# A helical minibinder on a cystatin-B-like protein: reading the interface residue by residue

The target is a cystatin-B-like protein from the piranha *Pygocentrus nattereri*. Cystatins of this family are best known as inhibitors of cysteine proteases.

Target sequence: MTTMCSRPNTANQNIQTYCDEVKPRVDSRTGKTHDVFIAKTYITKPGDQTVYLVKVHVGGDTYYHVKLMKNPAALWNKAVLQSTQIGMKLNDPLQF

Starting minibinder, 93 residues: MTVFEIIERELRKAEKYFGSDKEIRLLFYSAVEDMLIKARGKSREELVEELKKALKEIREKKKELEKSEDYEKYINMYNSTEKVVEEALRVAQ

Computed backbone of the complex, before any changes:
């Protein structure tokens, strides 16, 4: 075992789409409408490729770590929000 | 009972309704919470249209699920969500 922290992947359009699908819940749970909501990097959960942890830029120097599950059985949207960790910085590591 | 009260009631029942199956509870919570978010700030006419659209989408998903190995895993959650939407639509109309 060579790495003590996961090497994050650069977000792509699919990851941004998942984030956009869960954004209304992030807005609702935080009580804030986010005009900036840009996925930057992500990792997948070891042993469970359906679970993503995404570093999302929300403006200024503030980031969220958004945990979501991609599940084709989900109604309306395929991405389901699990949790939001607020108040993160760019260099805070993504960790499950 | 109002549409909002129906939706909020079903959110509160979700953990009890599906026992210890965390995935199914999460899917049900998510579906019902999404309807609550969409319902806020809507006129009655707008809400009726959103509920009709949601009902159509659930029914299409149920048809797809009928062809899936996962039918028995998810069908009760789909049926429960469909019933929430049907009851909300009945009240809103």
């Amino acid at each position: 075992m060579t790495t003590m922290c996961s090497r994050p992947n650069t977000a792509n359009q699919n990851i941004q789409t998942y984030c956009d699908e869960v954004k209304p819940r992030v807005d609702s749970r935080t009580g804030k409408t986010h005009d900036v909501f840009i996925a930057k990097t992500y990792i997948t959960k070891p042993g469970d490729q359906t679970v993503y942890l995404v570093k999302v830029h929300v403006g200024g120097d503030t980031y969220y770590h958004v945990k979501l599950m991609k599940n084709p059985a989900a109604l309306w949207n395929k991405a389901v929000l699990q949790s939001t960790q607020i108040g993160m910085k760019l260099n805070d590591p993504l960790q499950f | 009972m109002t549409v909002f009260e129906i939706i909020e009631r079903e959110l509160r029942k979700a953990e009890k309704y599906f026992g210890s199956d965390k995935e199914i509870r999460l899917l049900f919570y998510s579906a019902v919470e999404d309807m609550l978010i969409k319902a806020r700030g809507k006129s009655r006419e707008e809400l009726v249209e959103e509920l009709k659209k949601a009902l159509k989408e659930i029914r299409e998903k149920k048809k797809e699920l009928e062809k899936s190995e996962d039918y028995e895993k998810y069908i009760n959650m789909y049926n429960s969500t469909e019933k929430v939407v049907e009851e909300a639509l009945r009240v809103a109309q």

## The site and the helices that meet it

The target offers three surfaces. One is a short helical stretch with P24, R25, S28 and R29, rich in positive charge. The second is a loop, N71 to A79, with W76 as its large aromatic feature. The third is strand surface at M69 and V80 to Q82.

The binder's helix 2 runs along all three. In the starting design, binder E33 and D34 form salt bridges with the target's arginines, while binder L26 and L27 lie toward the strands and N71. Helices 3 and 4 close over the loop, with binder A54, E57, I58, K61, Y74, Y78 and T81 around the target's A73, L75 and W76.

Structures and binding changes here are all computed: each change is a structure prediction model's judgment of the interface, and nothing has been measured. Each variant is compared with the baseline, the best design so far.

## Helices 3 and 4 over the target loop

The first variant carries K61T, in helix 3. If K61T is tested, it is expected to come out far behind the baseline, which stays as it was. In the baseline, binder K61 hydrogen-bonds to the backbone of target P72 and A74 and lies against target L75. With threonine, the model finds no pose it trusts, so there are no new contacts to read. A likely reason is that threonine is too short and lacks the charge to replace lysine here.

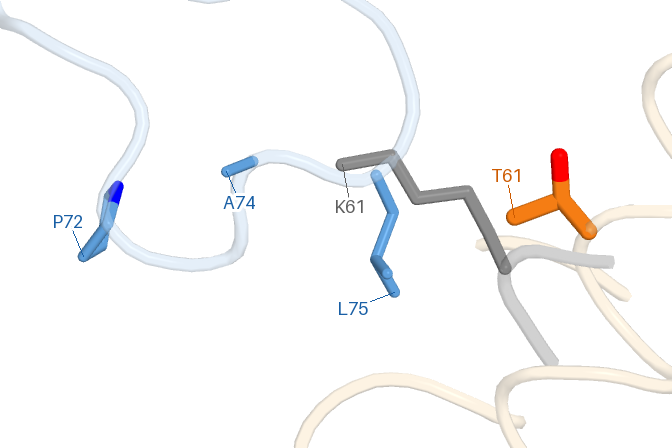
Close-up of K61T near target P72, A74 and L75, with the old side chain in gray, the new one in orange and the target's residues in blue. The close-ups each come from a single predicted structure, whose polar contacts are dashed; a bond that most other predictions lack is treated as absent in the text.

The next variant pairs M35L in helix 2 with M77Y in helix 4. It would seem that the pair leaves predicted affinity for the target higher, and it becomes the baseline. Binder L35 keeps the contact with target W76 that M35 had. Binder M77 has only marginal contact with target A73 and L75, whereas Y77 rests on L75 and hydrogen-bonds to its backbone. Elsewhere, binder E57 gains a hydrogen bond to the backbone of W76, and binder Y74 gains one to N71. The tyrosine's added polar and aromatic contact probably helps, though the two mutations are not separated.

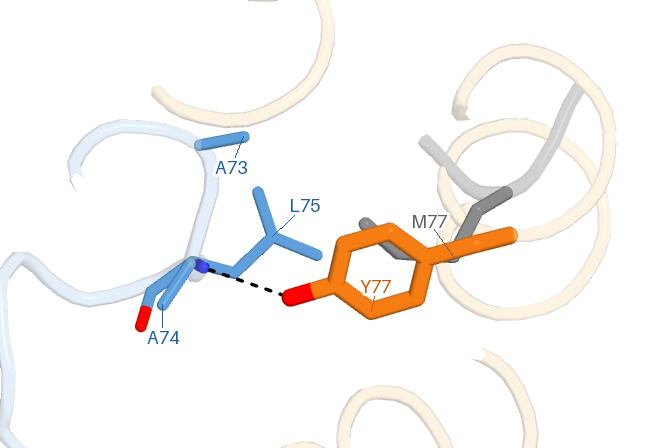
Close-up of M77Y near target A73, A74 and L75.

K61F and Y74F come together, in helices 3 and 4. With them, the predicted affinity of the binder for the target falls, and the baseline is kept. Binder K61 hydrogen-bonds to the backbone of target P72; F61 loses that but touches W76 as well as L75. Binder Y74 hydrogen-bonds to target N71 and touches A73; F74 keeps only the A73 contact. The binder's A31 also loses its backbone hydrogen bond to W76. The extra aromatic contact apparently doesn't repay the lost polar ones, but the shares of the two mutations are unknown.

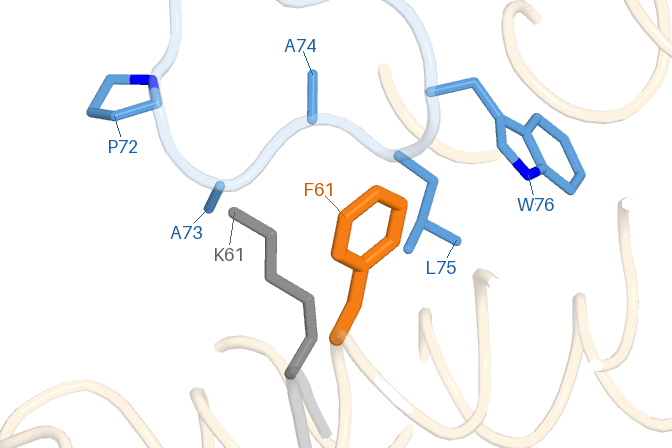
Close-up of K61F near target P72, A73, A74, L75 and W76.

## Helix 2 beside the target's arginines

This variant combines D34E in helix 2 with Y77H in helix 4. Its modelled effect is unfavorable for binding, so the baseline does not change. Binder E34 still touches target W76 and now forms a salt bridge with target R25, where D34 only lies against it. Binder H77 keeps its contact with target L75 but loses Y77's hydrogen bond to the L75 backbone. Binder Y74 and E57 also lose their hydrogen bonds to the loop. The weaker polar hold on the loop may outweigh the new salt bridge, though the mutations came as a pair.

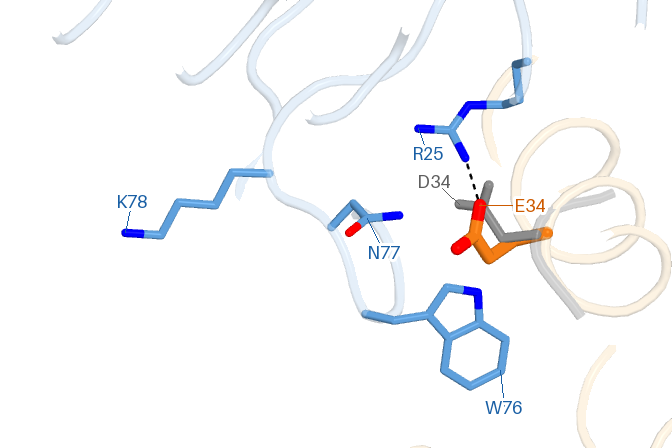
Close-up of D34E near target R25, W76, N77 and K78.

L35W and I37M both lie in helix 2. Against the baseline, the pair is predicted to be far weaker, and it is set aside. Binder L35 touches target W76, but W35 has no lasting contact with the target at all. Binder M37 holds on to target P24 and R25 and adds S28. Binder D34 also loses its contact with W76. Tryptophan may simply be too bulky for the space leucine fills, although I37M could contribute to the drop.

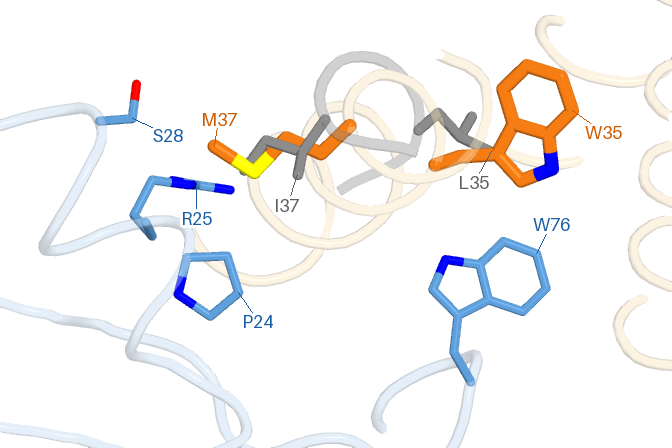
Close-up of I37M and L35W near target P24, R25, S28 and W76.

E33F is a single mutation in helix 2. Set against the baseline, this variant is predicted to be a much weaker binder of the target, and the baseline stands. Binder E33 lies against target R25 and forms a salt bridge with R29. F33 gives up the salt bridge and spreads over P24, R25 and S28 instead. It touches more residues, yet it brings no charge to a positively charged surface, which probably accounts for the loss.

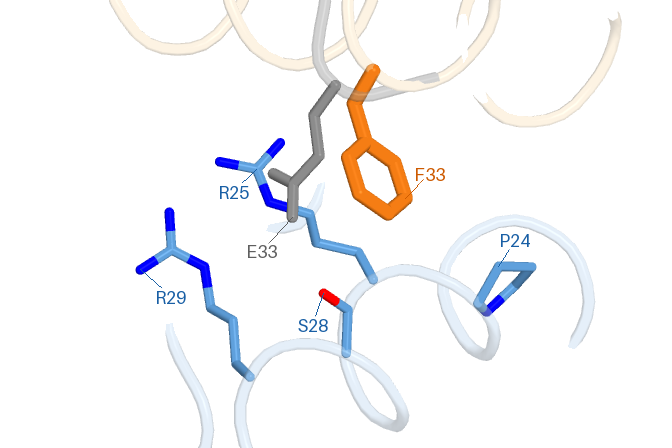
Close-up of E33F near target P24, R25, S28 and R29.

## Position 30, between helix and strand

S30N is also a single mutation, midway along helix 2. If it is tested, it is expected to come out far ahead of the baseline, and it becomes the new one. Binder S30 has a hydrogen bond to target R25. N30 keeps that bond, adds another to the backbone of target L81, and lies against R25, V80 and L81. The longer polar side chain seems able to serve the target's helix and its strand at once.

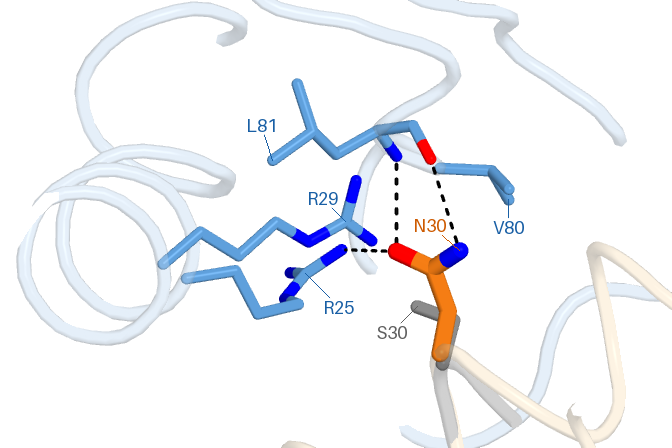
Close-up of S30N near target R25, R29, V80 and L81.

R40F, in a loop, is paired with A54L in helix 3. It would seem that the two leave predicted affinity for the target lower, and neither is carried forward. Binder R40 hydrogen-bonds to target S28, and F40 has no lasting contact. Binder L54 still touches target W76 and gains a backbone hydrogen bond to it, but binder A31 loses its own backbone hydrogen bond to W76, and N30 loses its contact with L81. The larger side chain at 54 may disturb its neighbors, but R40F could be equally responsible.

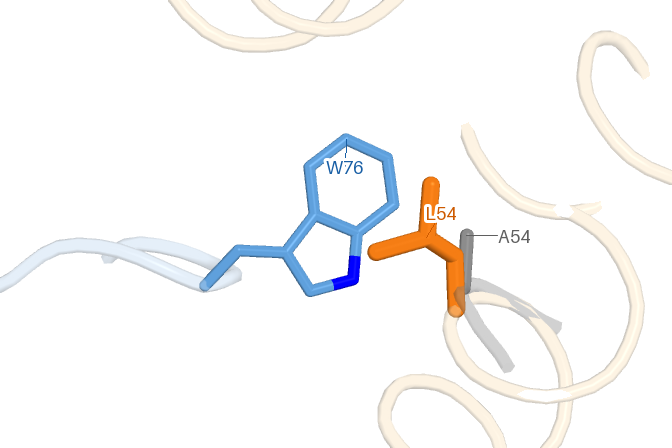
Close-up of A54L near target W76.

The next variant holds N30D and K61H. With both, the predicted affinity of the binder for the target falls sharply, and the baseline remains. Binder D30 forms a salt bridge with target R25 and still touches V80, but loses both the contact with L81 and the hydrogen bond to its backbone. Binder H61 keeps target L75 and loses K61's hydrogen bond to the P72 backbone. Charge toward R25 evidently doesn't make up for the combined losses, which can't be divided between the two.

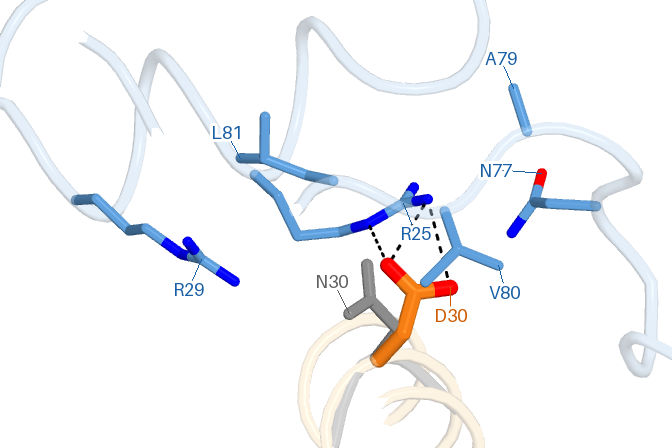
Close-up of N30D near target R25, R29, N77, A79, V80 and L81.

N30I and Y74W are tried together. The modelled effect is strongly unfavorable for binding, and the baseline is unchanged. Binder N30 has its hydrogen bonds to target R25 and L81 to lose, and Y74 its hydrogen bond to target N71. The model gives no trustworthy pose, so the new contacts can't be read. Isoleucine cannot make N30's side-chain hydrogen bonds, a plausible part of the cause.

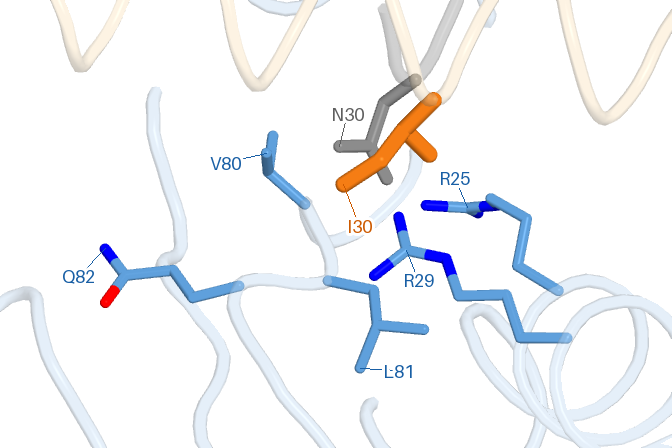
Close-up of N30I, laid onto the earlier design's pose, near target R25, R29, V80, L81 and Q82.

## The N71 end of helix 2, and its neighbors

E23D and L27E sit near the start of helix 2. Against the baseline, the pair is predicted to be far weaker, and the baseline is kept. Binder E23 touches target M69 and hydrogen-bonds to N71; the shorter D23 keeps only M69. Binder L27 lies against target N71 and A74. E27 hydrogen-bonds to N71 and reaches V80, but leaves A74. Putting a charge where a greasy side chain sat is probably costly, though E23D may share the blame.

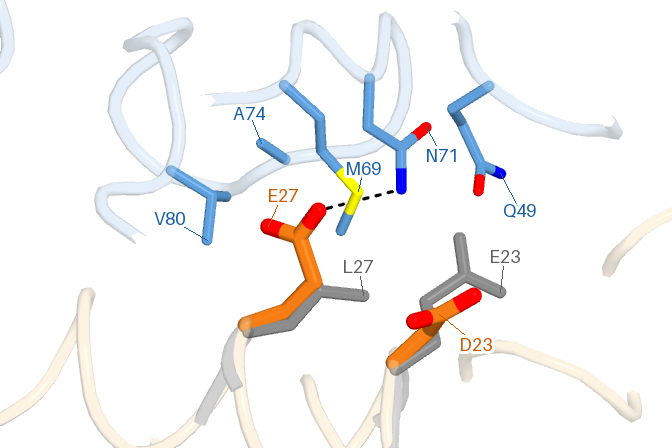
Close-up of L27E and E23D near target Q49, M69, N71, A74 and V80.

N30L and A31Q are adjacent mutations in helix 2. Set against the baseline, this variant is predicted to be a much weaker binder of the target, and it goes no further. Binder A31 is small, lies against target L75 and W76, and hydrogen-bonds to W76 through its backbone. No reliable pose emerges for the variant, so its contacts are unknown. Leucine can't replace the side-chain hydrogen bonds of N30, and glutamine may be too large at 31; either could matter.

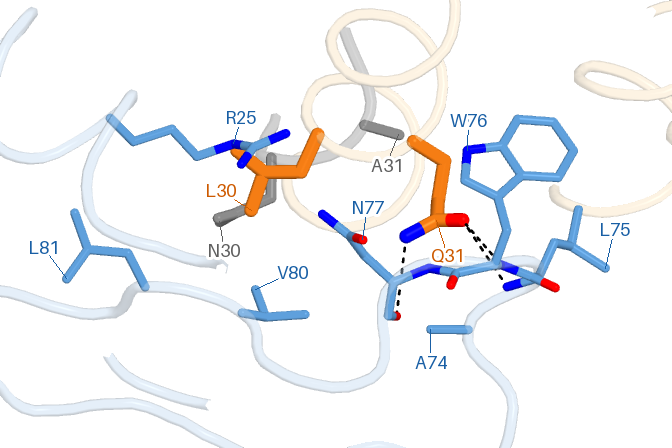
Close-up of N30L and A31Q near target R25, A74, L75, W76, N77, V80 and L81.

Y78R is a single mutation in helix 4. If it is tested, it is expected to come out behind the baseline, which holds its place. Binder R78 reproduces Y78's listed contacts: a hydrogen bond to the backbone of target A73, and packing against A73 and L75. The changes are elsewhere, as binder A31 loses L75 and its backbone hydrogen bond to W76, and K61 loses its bond to the P72 backbone. The contacts at position 78 itself don't explain the result.

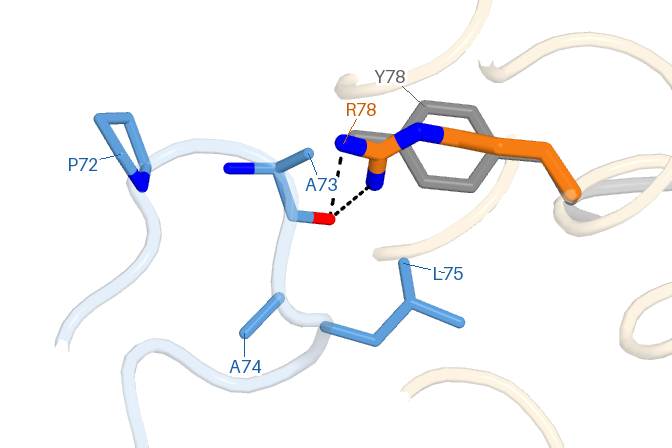
Close-up of Y78R near target P72, A73, A74 and L75.

## Helix 2's outer positions, and the loop again

R25Y and Y29H are both in the binder's helix 2, and should not be confused with the target's own R25 and R29. It would seem that together they leave predicted affinity for the target higher, and they join the baseline. Neither residue at binder position 25 has lasting contact with the target, and both Y29 and H29 only graze target R29. Two hydrogen bonds even disappear, from binder R40 to S28 and from Y74 to N71. The contacts don't explain the gain.

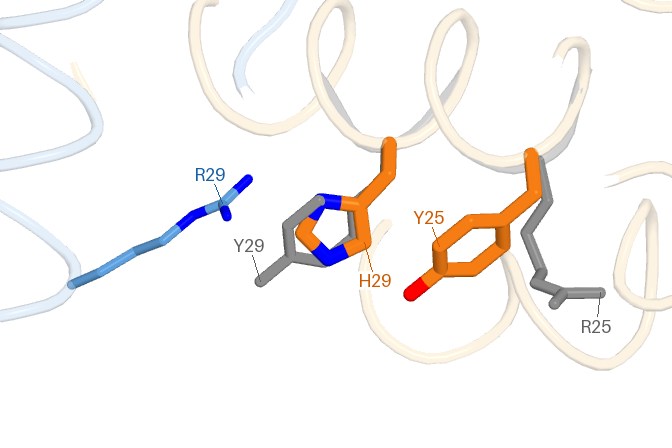
Close-up of Y29H and R25Y near target R29.

K61E returns to helix 3 as a single mutation. With it, the predicted affinity of the binder for the target falls, and the baseline stays. Binder K61 hydrogen-bonds to the backbone of target P72 and touches L75; E61 has no lasting contact. The whole pose shifts, and binder E23 loses its hydrogen bond to N71 while L27 loses A74. Reversing the charge seems to remove an anchor that lysine supplies.

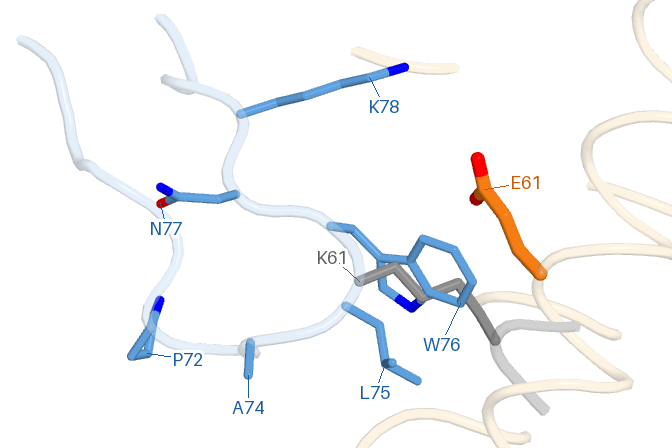
Close-up of K61E near target P72, A74, L75, W76, N77 and K78.

L26I in helix 2 is combined with T81L in helix 4. The modelled effect is unfavorable for binding, and the baseline is retained. Binder I26 touches target Q82 just as L26 does. Binder T81 touches target L75 and W76, while L81 keeps only L75. Binder A31 and A54 lose W76 too, and binder K38 moves close to target K78, a pairing of like charges. Reduced contact around W76 is a reasonable explanation, but the two mutations are not separated.

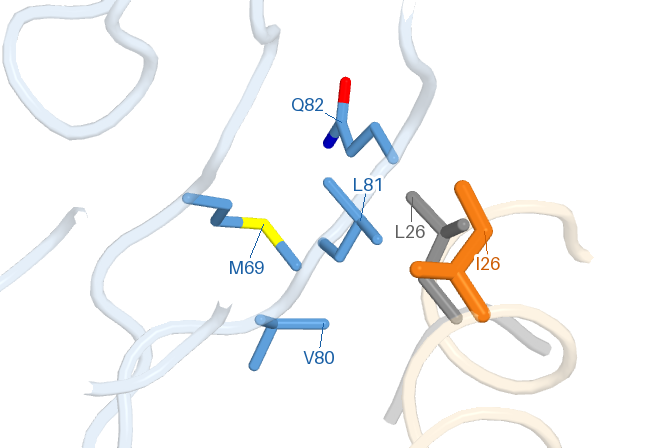
Close-up of L26I near target M69, V80, L81 and Q82.

## The design as it stands, and what the target wants

The overall best is the baseline carrying M35L, M77Y, S30N, R25Y and Y29H. It is predicted to bind far more strongly than the starting design.

Final design: MTVFEIIERELRKAEKYFGSDKEIYLLFHNAVEDLLIKARGKSREELVEELKKALKEIREKKKELEKSEDYEKYINYYNSTEKVVEEALRVAQ

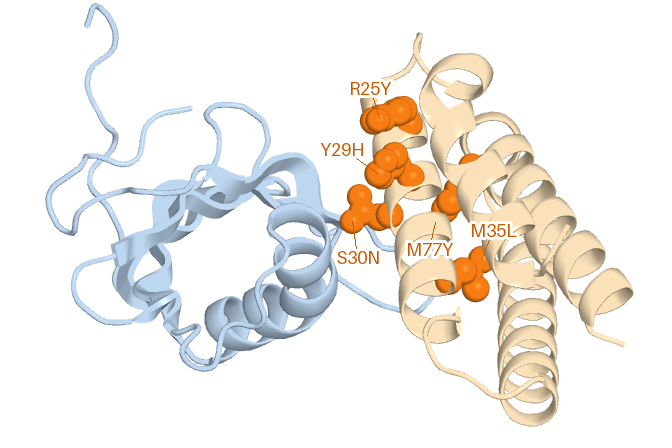
The whole final complex, with the target in pale blue, the binder in pale orange, and the side chains that differ from the start as orange spheres.

The predictions favor a binder that meets each surface of this target in kind. Toward the target's R25 and R29, they favor acid at binder position 33, where an aromatic replacement alone costs a great deal. At position 30, asparagine is the clearest gain, linking target R25 to the L81 backbone. Aspartate, isoleucine and leucine there all accompany large predicted losses, though always with a second mutation.

Over the loop, binder K61 looks like an anchor to the P72 backbone. Threonine and glutamate each do worse alone, and phenylalanine and histidine do worse in pairs. Tyrosine is favored at 78, and probably at 77, where its evidence comes only from paired changes.

Around target W76, the predictions favor modest side chains: leucine at 35, alanine at 31 and 54, threonine at 81. Larger replacements there accompany losses, but never in isolation. Near N71, glutamate at 23 and leucine at 27 are likewise best kept, with the same doubt.

What to avoid, then, is trading a hydrogen bond or salt bridge for greasy surface, or crowding W76. Contacts are not the whole story, however: the gain from R25Y with Y29H and the loss from Y78R are not explained by the contacts those residues make.